# Tuning a minibinder against a Clostridium ACT domain-containing protein

The target was an ACT domain-containing protein from Clostridium, possibly just one domain of it. Its site combined an exposed strand edge with a neighboring helix that offered both hydrophobic and basic side chains.

Target sequence: MEKVVNVNFNQGMDSMVRVLNYLRRKEIDVKSVNMEKVNGNDITVSISFHESVSEDKILSHFRKLYDVKDIQMM

Starting binder, 75 residues: NKERYNLEFENLEELAYQILELVGIEHFERIIRMLEEEADDEEDPEEKKLLKEDVKVYKEVLKEYKKEKGLEGEQ

Modelled complex:
Amino acid sequence: MEKVVNVNFNQGMDSMVRVLNYLRRKEIDVKSVNMEKVNGNDITVSISFHESVSEDKILSHFRKLYDVKDIQMM
Amino acid sequence: NKERYNLEFENLEELAYQILELVGIEHFERIIRMLEEEADDEEDPEEKKLLKEDVKVYKEVLKEYKKEKGLEGEQ
């Protein structure tokens, strides 16, 4: 099944854009993104990856990114 | 008081278009400037080239979007 990560970004939409572009450049195949916007600038984002993408690879890249405040594998 | 959005895309062009629809032209132009700065600041020539290609895609998406909406304005 697909793998899902919940992410909080430091700079809202701008951070999300940078991260999604980064993942594409690193050939990490993102299936979909679900966003929940709460009270202005705060967004909670769920990123779905195709099942072939390694969980360890996902976490490794996200840990390097300044734009990522918090991350949780689902 | 929650708003929810779902983005599905197969490539960068589709992603960029959906971001544009979500944030609007003015914010999208700021995003392009942010991406340009990232590319300008990158020291690795190979990564810098890839970042510039991303910028090029975002700019083309904006151009096509304005054309589709009948917007003739230029910056």

All structures and binding effects here are computed estimates that only experiments could confirm.

In the starting model, binder E3, Y5 and L7 made backbone hydrogen bonds with target K37, M35 and V33, respectively. The binder's helices covered target M13, V17 and L20, while its E38, E47 and D54 formed salt bridges with target R25. Each step was built on, and compared with, the best design so far, called the reference.

## Step 1: F9→V and V23→S

With F9→V and V23→S in place, the binder was predicted to match the reference. Valine in the loop still reached target V30 and V33, but serine in the first helix only grazed target M13, and binder D54 lost its salt bridge to target R25. These losses seemed tolerable in combination, but neither substitution was kept.

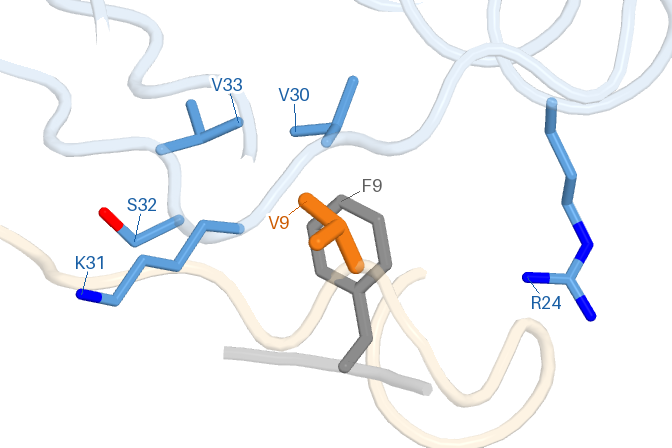
F9→V, with the old side chain gray, the new one orange, and target residues including V30 and V33 blue. The close-ups each come from a single predicted structure, whose polar contacts are dashed; the text follows the consensus of the predictions, so the two can differ.

## Step 2: Y5→D and E38→K

The substitutions were Y5→D and E38→K, and the predicted hold was far looser. Binder Y5 had rested on target M35, and binder E38 had paired with target R25; the variant could not be placed reliably. Aspartate is a poor strand former and lysine would repel arginine, so either could have been responsible. Both were dropped.

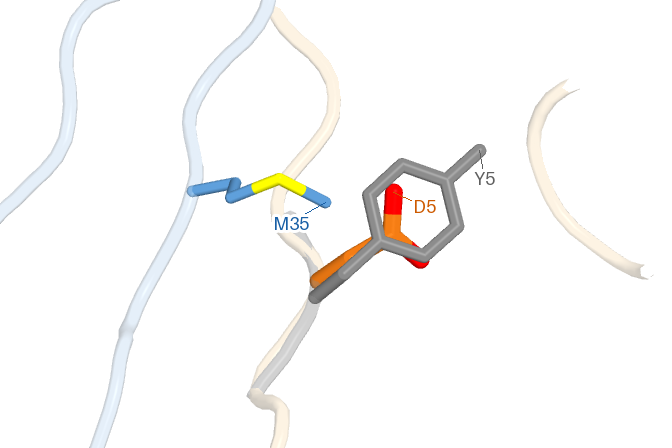
Y5→D beside target M35.

## Step 3: K2→R

For the K2→R variant, computed affinity stayed about level. At the start of the binder's strand, arginine preserved the salt bridge to target E36 but gave up lysine's contact with target V38. One positive charge apparently served as well as another, and lysine stayed.

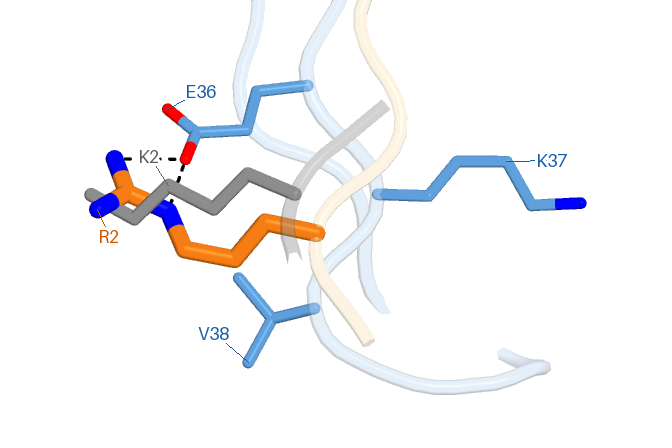
K2→R with target E36, K37 and V38.

## Step 4: K2→M

The K2→M variant's modelled grip was no tighter or looser than before. Methionine lay against target E36 and V38 as lysine had, but could not form the salt bridge, which suggested that this charge pair contributed little. The reference was unchanged.

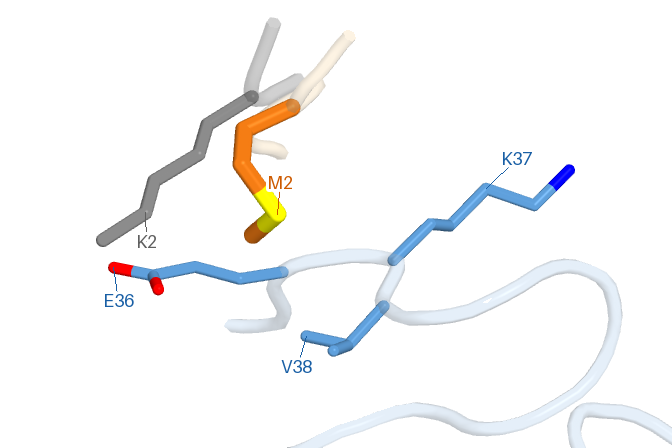
K2→M alongside target E36, K37 and V38.

## Step 5: N11→R

With N11→R, the binder appeared to equal the reference in predicted binding. The loop asparagine had only brushed target R24, and arginine found no stable partner. Binder L22 also lost contact with target M13 and M35, at no evident cost. The substitution was set aside.

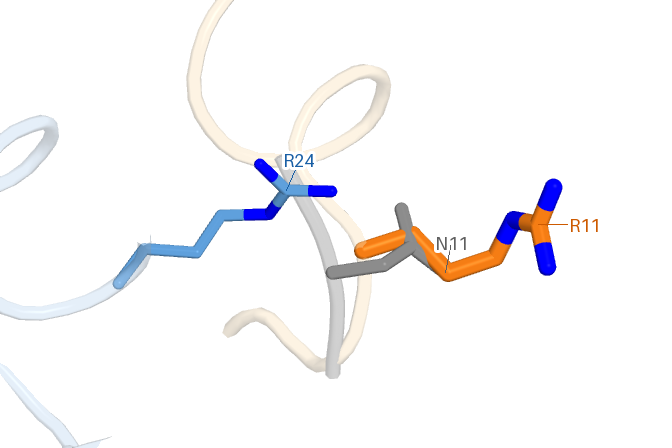
N11→R near target R24.

## Step 6: K2→H

Substituting K2→H left the expected hold essentially unchanged. Histidine replaced the salt bridge to target E36 with a hydrogen bond and still leaned on target E36 and V38, again suggesting that the charge pair was optional. It was not retained.

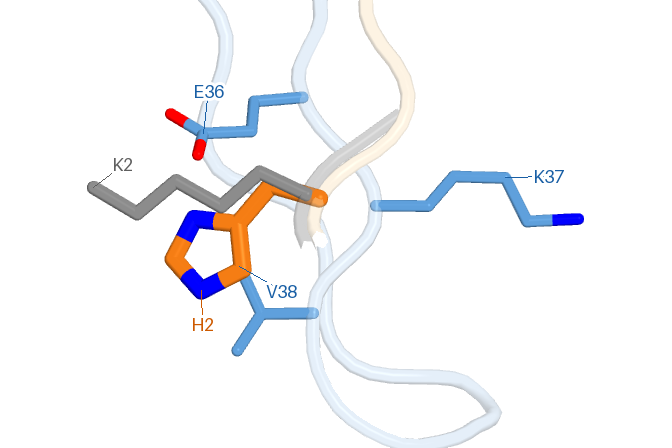
K2→H with target E36, K37 and V38.

## Step 7: F9→M

For the F9→M variant, predicted affinity rose. Phenylalanine had sat against target V30 and V33, whereas methionine contacted target L20 and V33 and made a backbone hydrogen bond with target R24. Binder L7 also reached target M16. The flexible side chain may have let the loop settle between the target's helix and strand. This design became the reference.

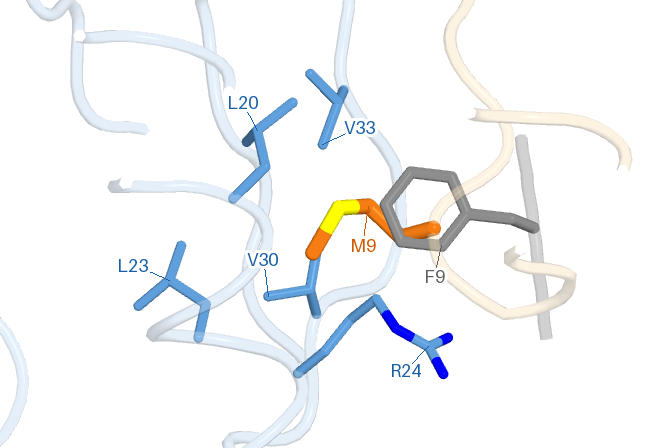
F9→M among target L20, L23, R24, V30 and V33.

## Step 8: E10→M and E47→P

The variant with E10→M and E47→P had a far looser computed grip. Binder loop position 10 merely traded a glancing contact with target R24 for one with K31. In the third helix, proline removed the salt bridge to target R25. Binder Y58 also lost its hydrogen bond to target N21, and binder L7 left target M16.

Proline lacks both the charge and a backbone amide hydrogen, so it may have disturbed the helix too, but it was never tested alone. Both substitutions were discarded.

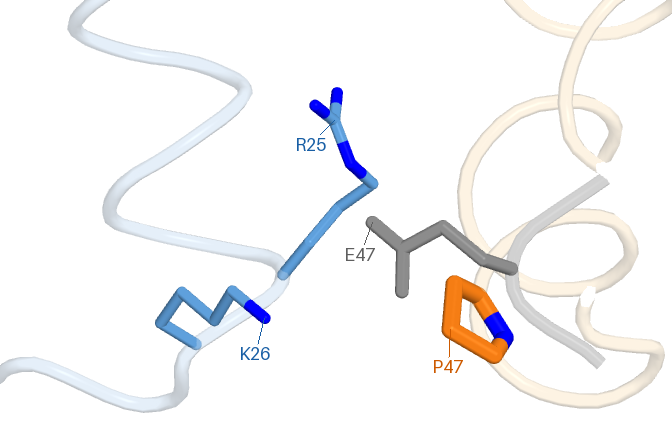
E47→P near target R25 and K26.

## Step 9: N6→H

Carrying N6→H, the binder was predicted to perform like the reference. This strand position exchanged a hydrogen bond to target N34 for contact with target S32, apparently an even trade. The reference stayed as it was.

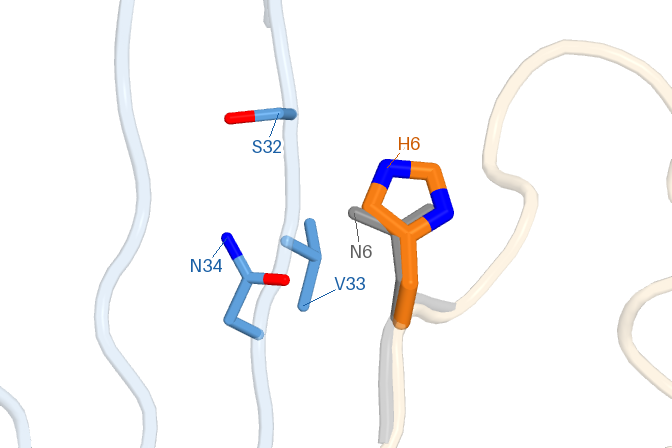
N6→H opposite target S32, V33 and N34.

## Step 10: N6→H and M9→Y

Combining N6→H with M9→Y tightened the predicted hold. Histidine here kept the hydrogen bond to target N34, while tyrosine rested on target V30 in place of methionine's contacts with L20, R24 and V33. Binder H27 gained contact with target M13, but other interactions disappeared, including binder E38's salt bridge to target R25.

Since N6→H alone had been neutral, tyrosine probably made the difference, at least alongside histidine, though the contacts did not show why. Both were carried forward.

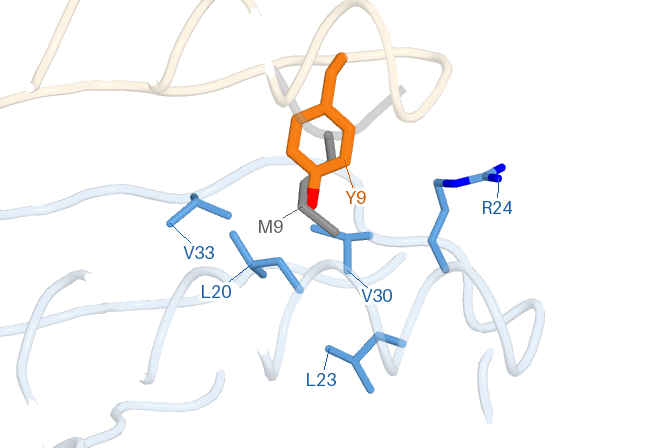
M9→Y among target L20, L23, R24, V30 and V33.

## Step 11: K2→R

For K2→R on this new reference, modelled affinity remained level. Arginine again paired with target E36 and let go of V38, while binder R4 lost its own salt bridge to E36. The arginines may have competed for one carboxylate. Lysine was kept.

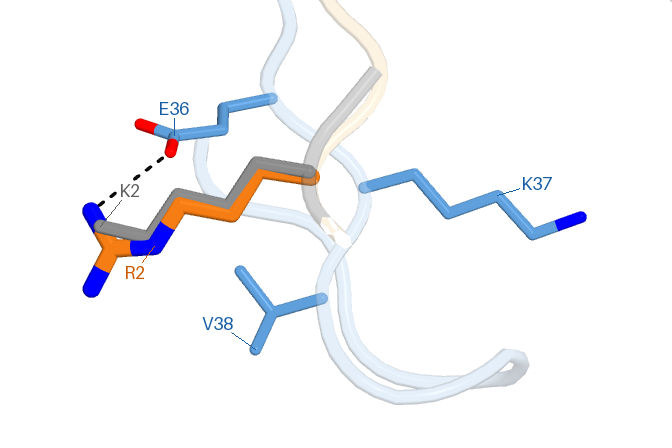
K2→R next to target E36, K37 and V38.

## Step 12: K2→W

The K2→W variant's predicted grip was about as tight as before. Tryptophan left target E36 and V38 for M13, M35 and K37, while binder Y5 lost contact with target K37 and binder H27 with target M13. The large ring seemed to replace existing packing more than add to it, and it was not adopted.

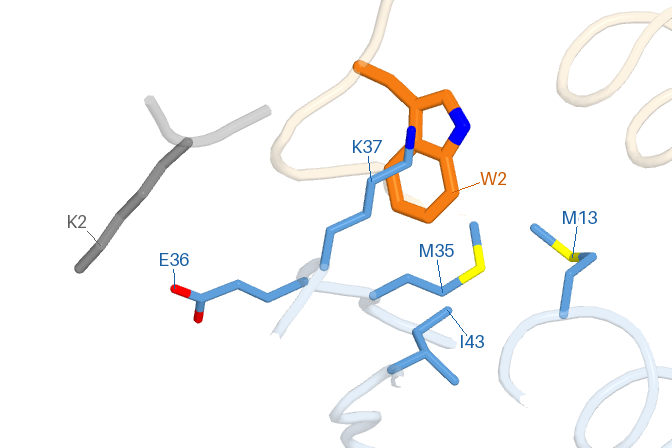
K2→W near target M13, M35, E36 and K37, with the old binder overlaid on the new pose.

## Step 13: E3→Q

With E3→Q in place, the binder was expected to bind as well as the reference. Both residues hydrogen-bonded to target K37 through the strand backbone, which probably explained why removing the charge mattered so little. Glutamate remained.

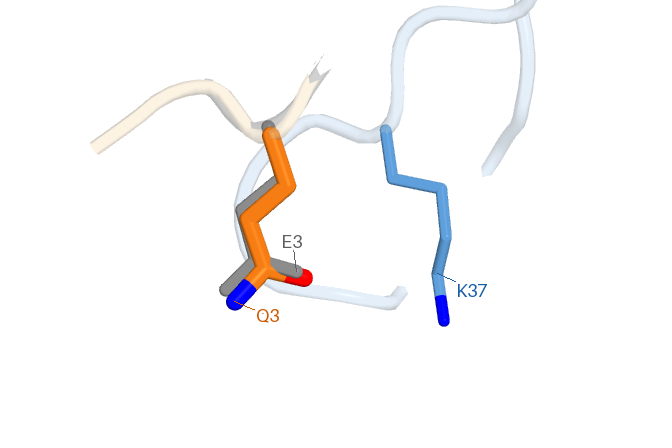
E3→Q beside target K37.

## Step 14: L51→V

The substitution L51→V made the computed hold neither tighter nor looser. The shorter side chain in the third helix still met target R25. Binder E38 regained its salt bridge to that arginine, while binder H27 slipped off target M13. Leucine stayed in the reference.

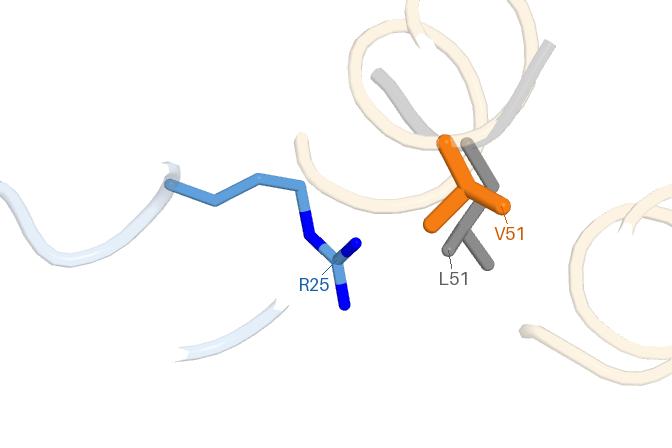
L51→V beside target R25.

## Step 15: Y58→Q

For the Y58→Q variant, predicted affinity fell. From the third helix, tyrosine had covered target V17 and N21 and hydrogen-bonded to N21, whereas glutamine scarcely reached N21. New contacts from binder Y9 to target L20 and L23 did not compensate. The ring probably supplied both hydrophobic surface and the reach to place a hydroxyl, so Y58 was retained.

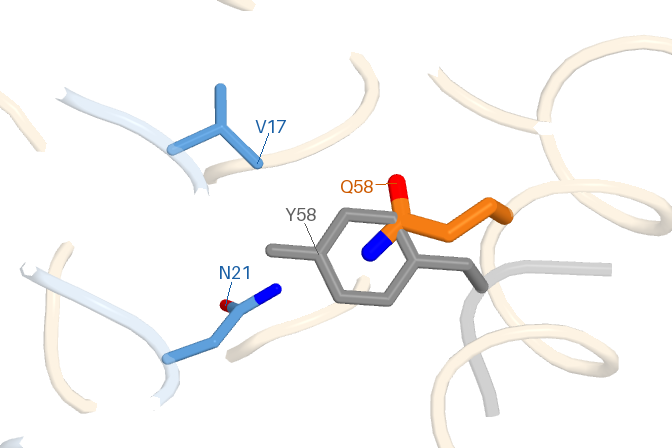
Y58→Q with target V17 and N21.

## Step 16: N1→S and R4→Y

The modelled grip of the N1→S and R4→Y variant was much the same as before. The binder's first residue stayed at the fringe of the site. In the strand, tyrosine lay against target E36 without arginine's salt bridge, another hint that charge pairing there was dispensable. Neither was kept.

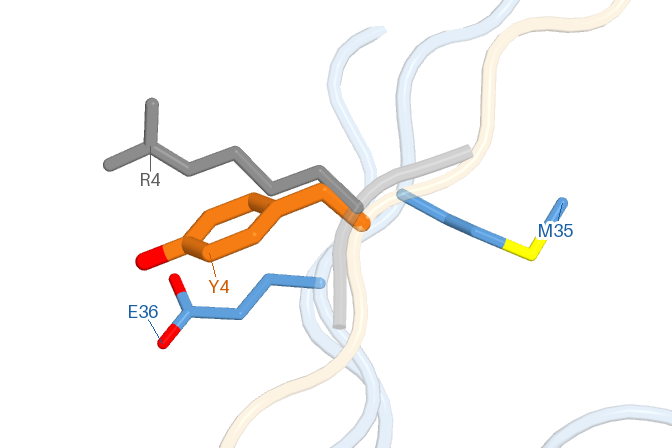
R4→Y near target M35 and E36.

## Step 17: N1→S and I31→L

With N1→S and I31→L together, the binder was predicted to tie with the reference. The terminal serine made no lasting contact. Leucine in the second helix kept target V17 and added D14, while binder K2 lost target V38. Placing a hydrocarbon beside aspartate may have offered little, and the pair was dropped.

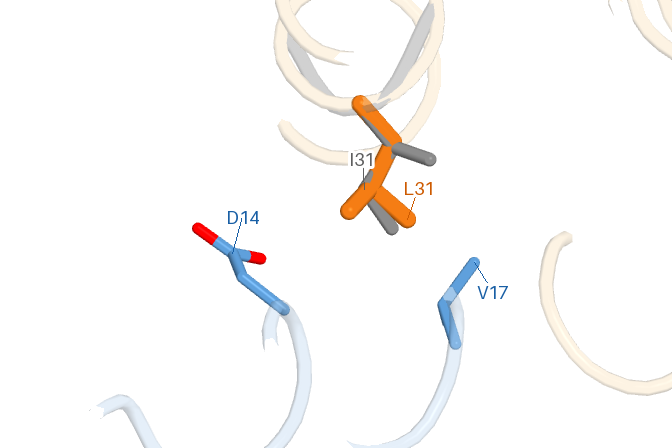
I31→L with target D14 and V17.

## Step 18: L22→I

The substitution was L22→I, and the predicted hold became tighter. Leucine in the first helix had touched target M13 and M35; isoleucine kept only M35. Binder I19 picked up target M13 and binder E8 met target S32, while binder L7 lost its packing against target V33 and M35, and binder Y9 left target V30.

Branching closer to the backbone may have shifted how the helix sat, although these mixed changes did not clearly explain the gain. Isoleucine was kept.

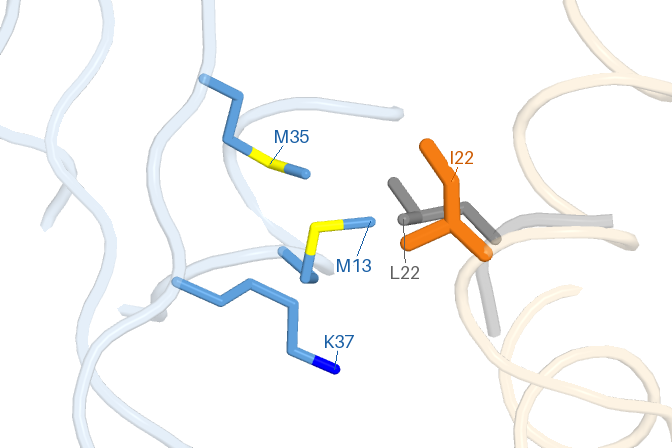
L22→I near target M13, M35 and K37.

## The design with N6→H, F9→Y and L22→I

The design from step 18 was the best overall. It was predicted to bind far better than the start, with a confidently modelled interface.

Final sequence: NKERYHLEYENLEELAYQILEIVGIEHFERIIRMLEEEADDEEDPEEKKLLKEDVKVYKEVLKEYKKEKGLEGEQ

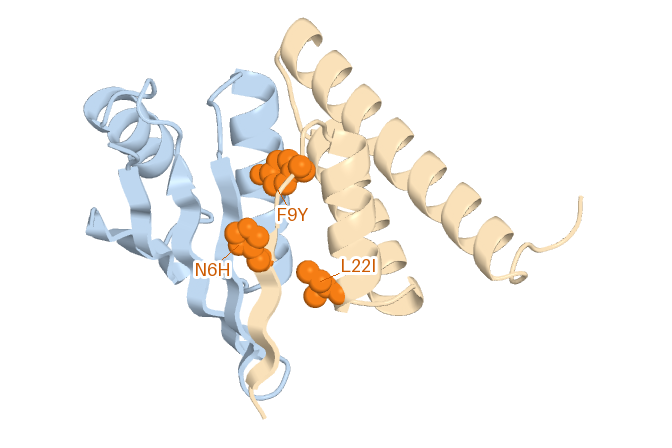
The whole final complex, with the target pale blue, the binder pale orange, and side chains that differ from the start as orange spheres.

## What this target wants from a binder

The predictions favored a binder strand paired through positions 3, 5 and 7 with target K37, M35 and V33. Beside it, hydrophobic binder residues at 15, 19, 22, 23 and 31 covered target M13, V17, L20 and M35, with isoleucine preferred to leucine at 22. At binder position 9, methionine did better than phenylalanine, and tyrosine together with H6 did better still.

Along the target helix, the models favored tyrosine at binder position 58 against target V17 and N21. The best design also kept acidic E47 and D54, with L51 alongside, at the basic patch of target R25 and K26. Binder positions 1 to 4 tolerated every side chain tried, with no predicted gain.

The predictions argued against replacing binder Y58 with a smaller polar residue like glutamine. Less certainly, because each came paired with another substitution, they also warned against aspartate at binder position 5, lysine at 38, and proline at 47.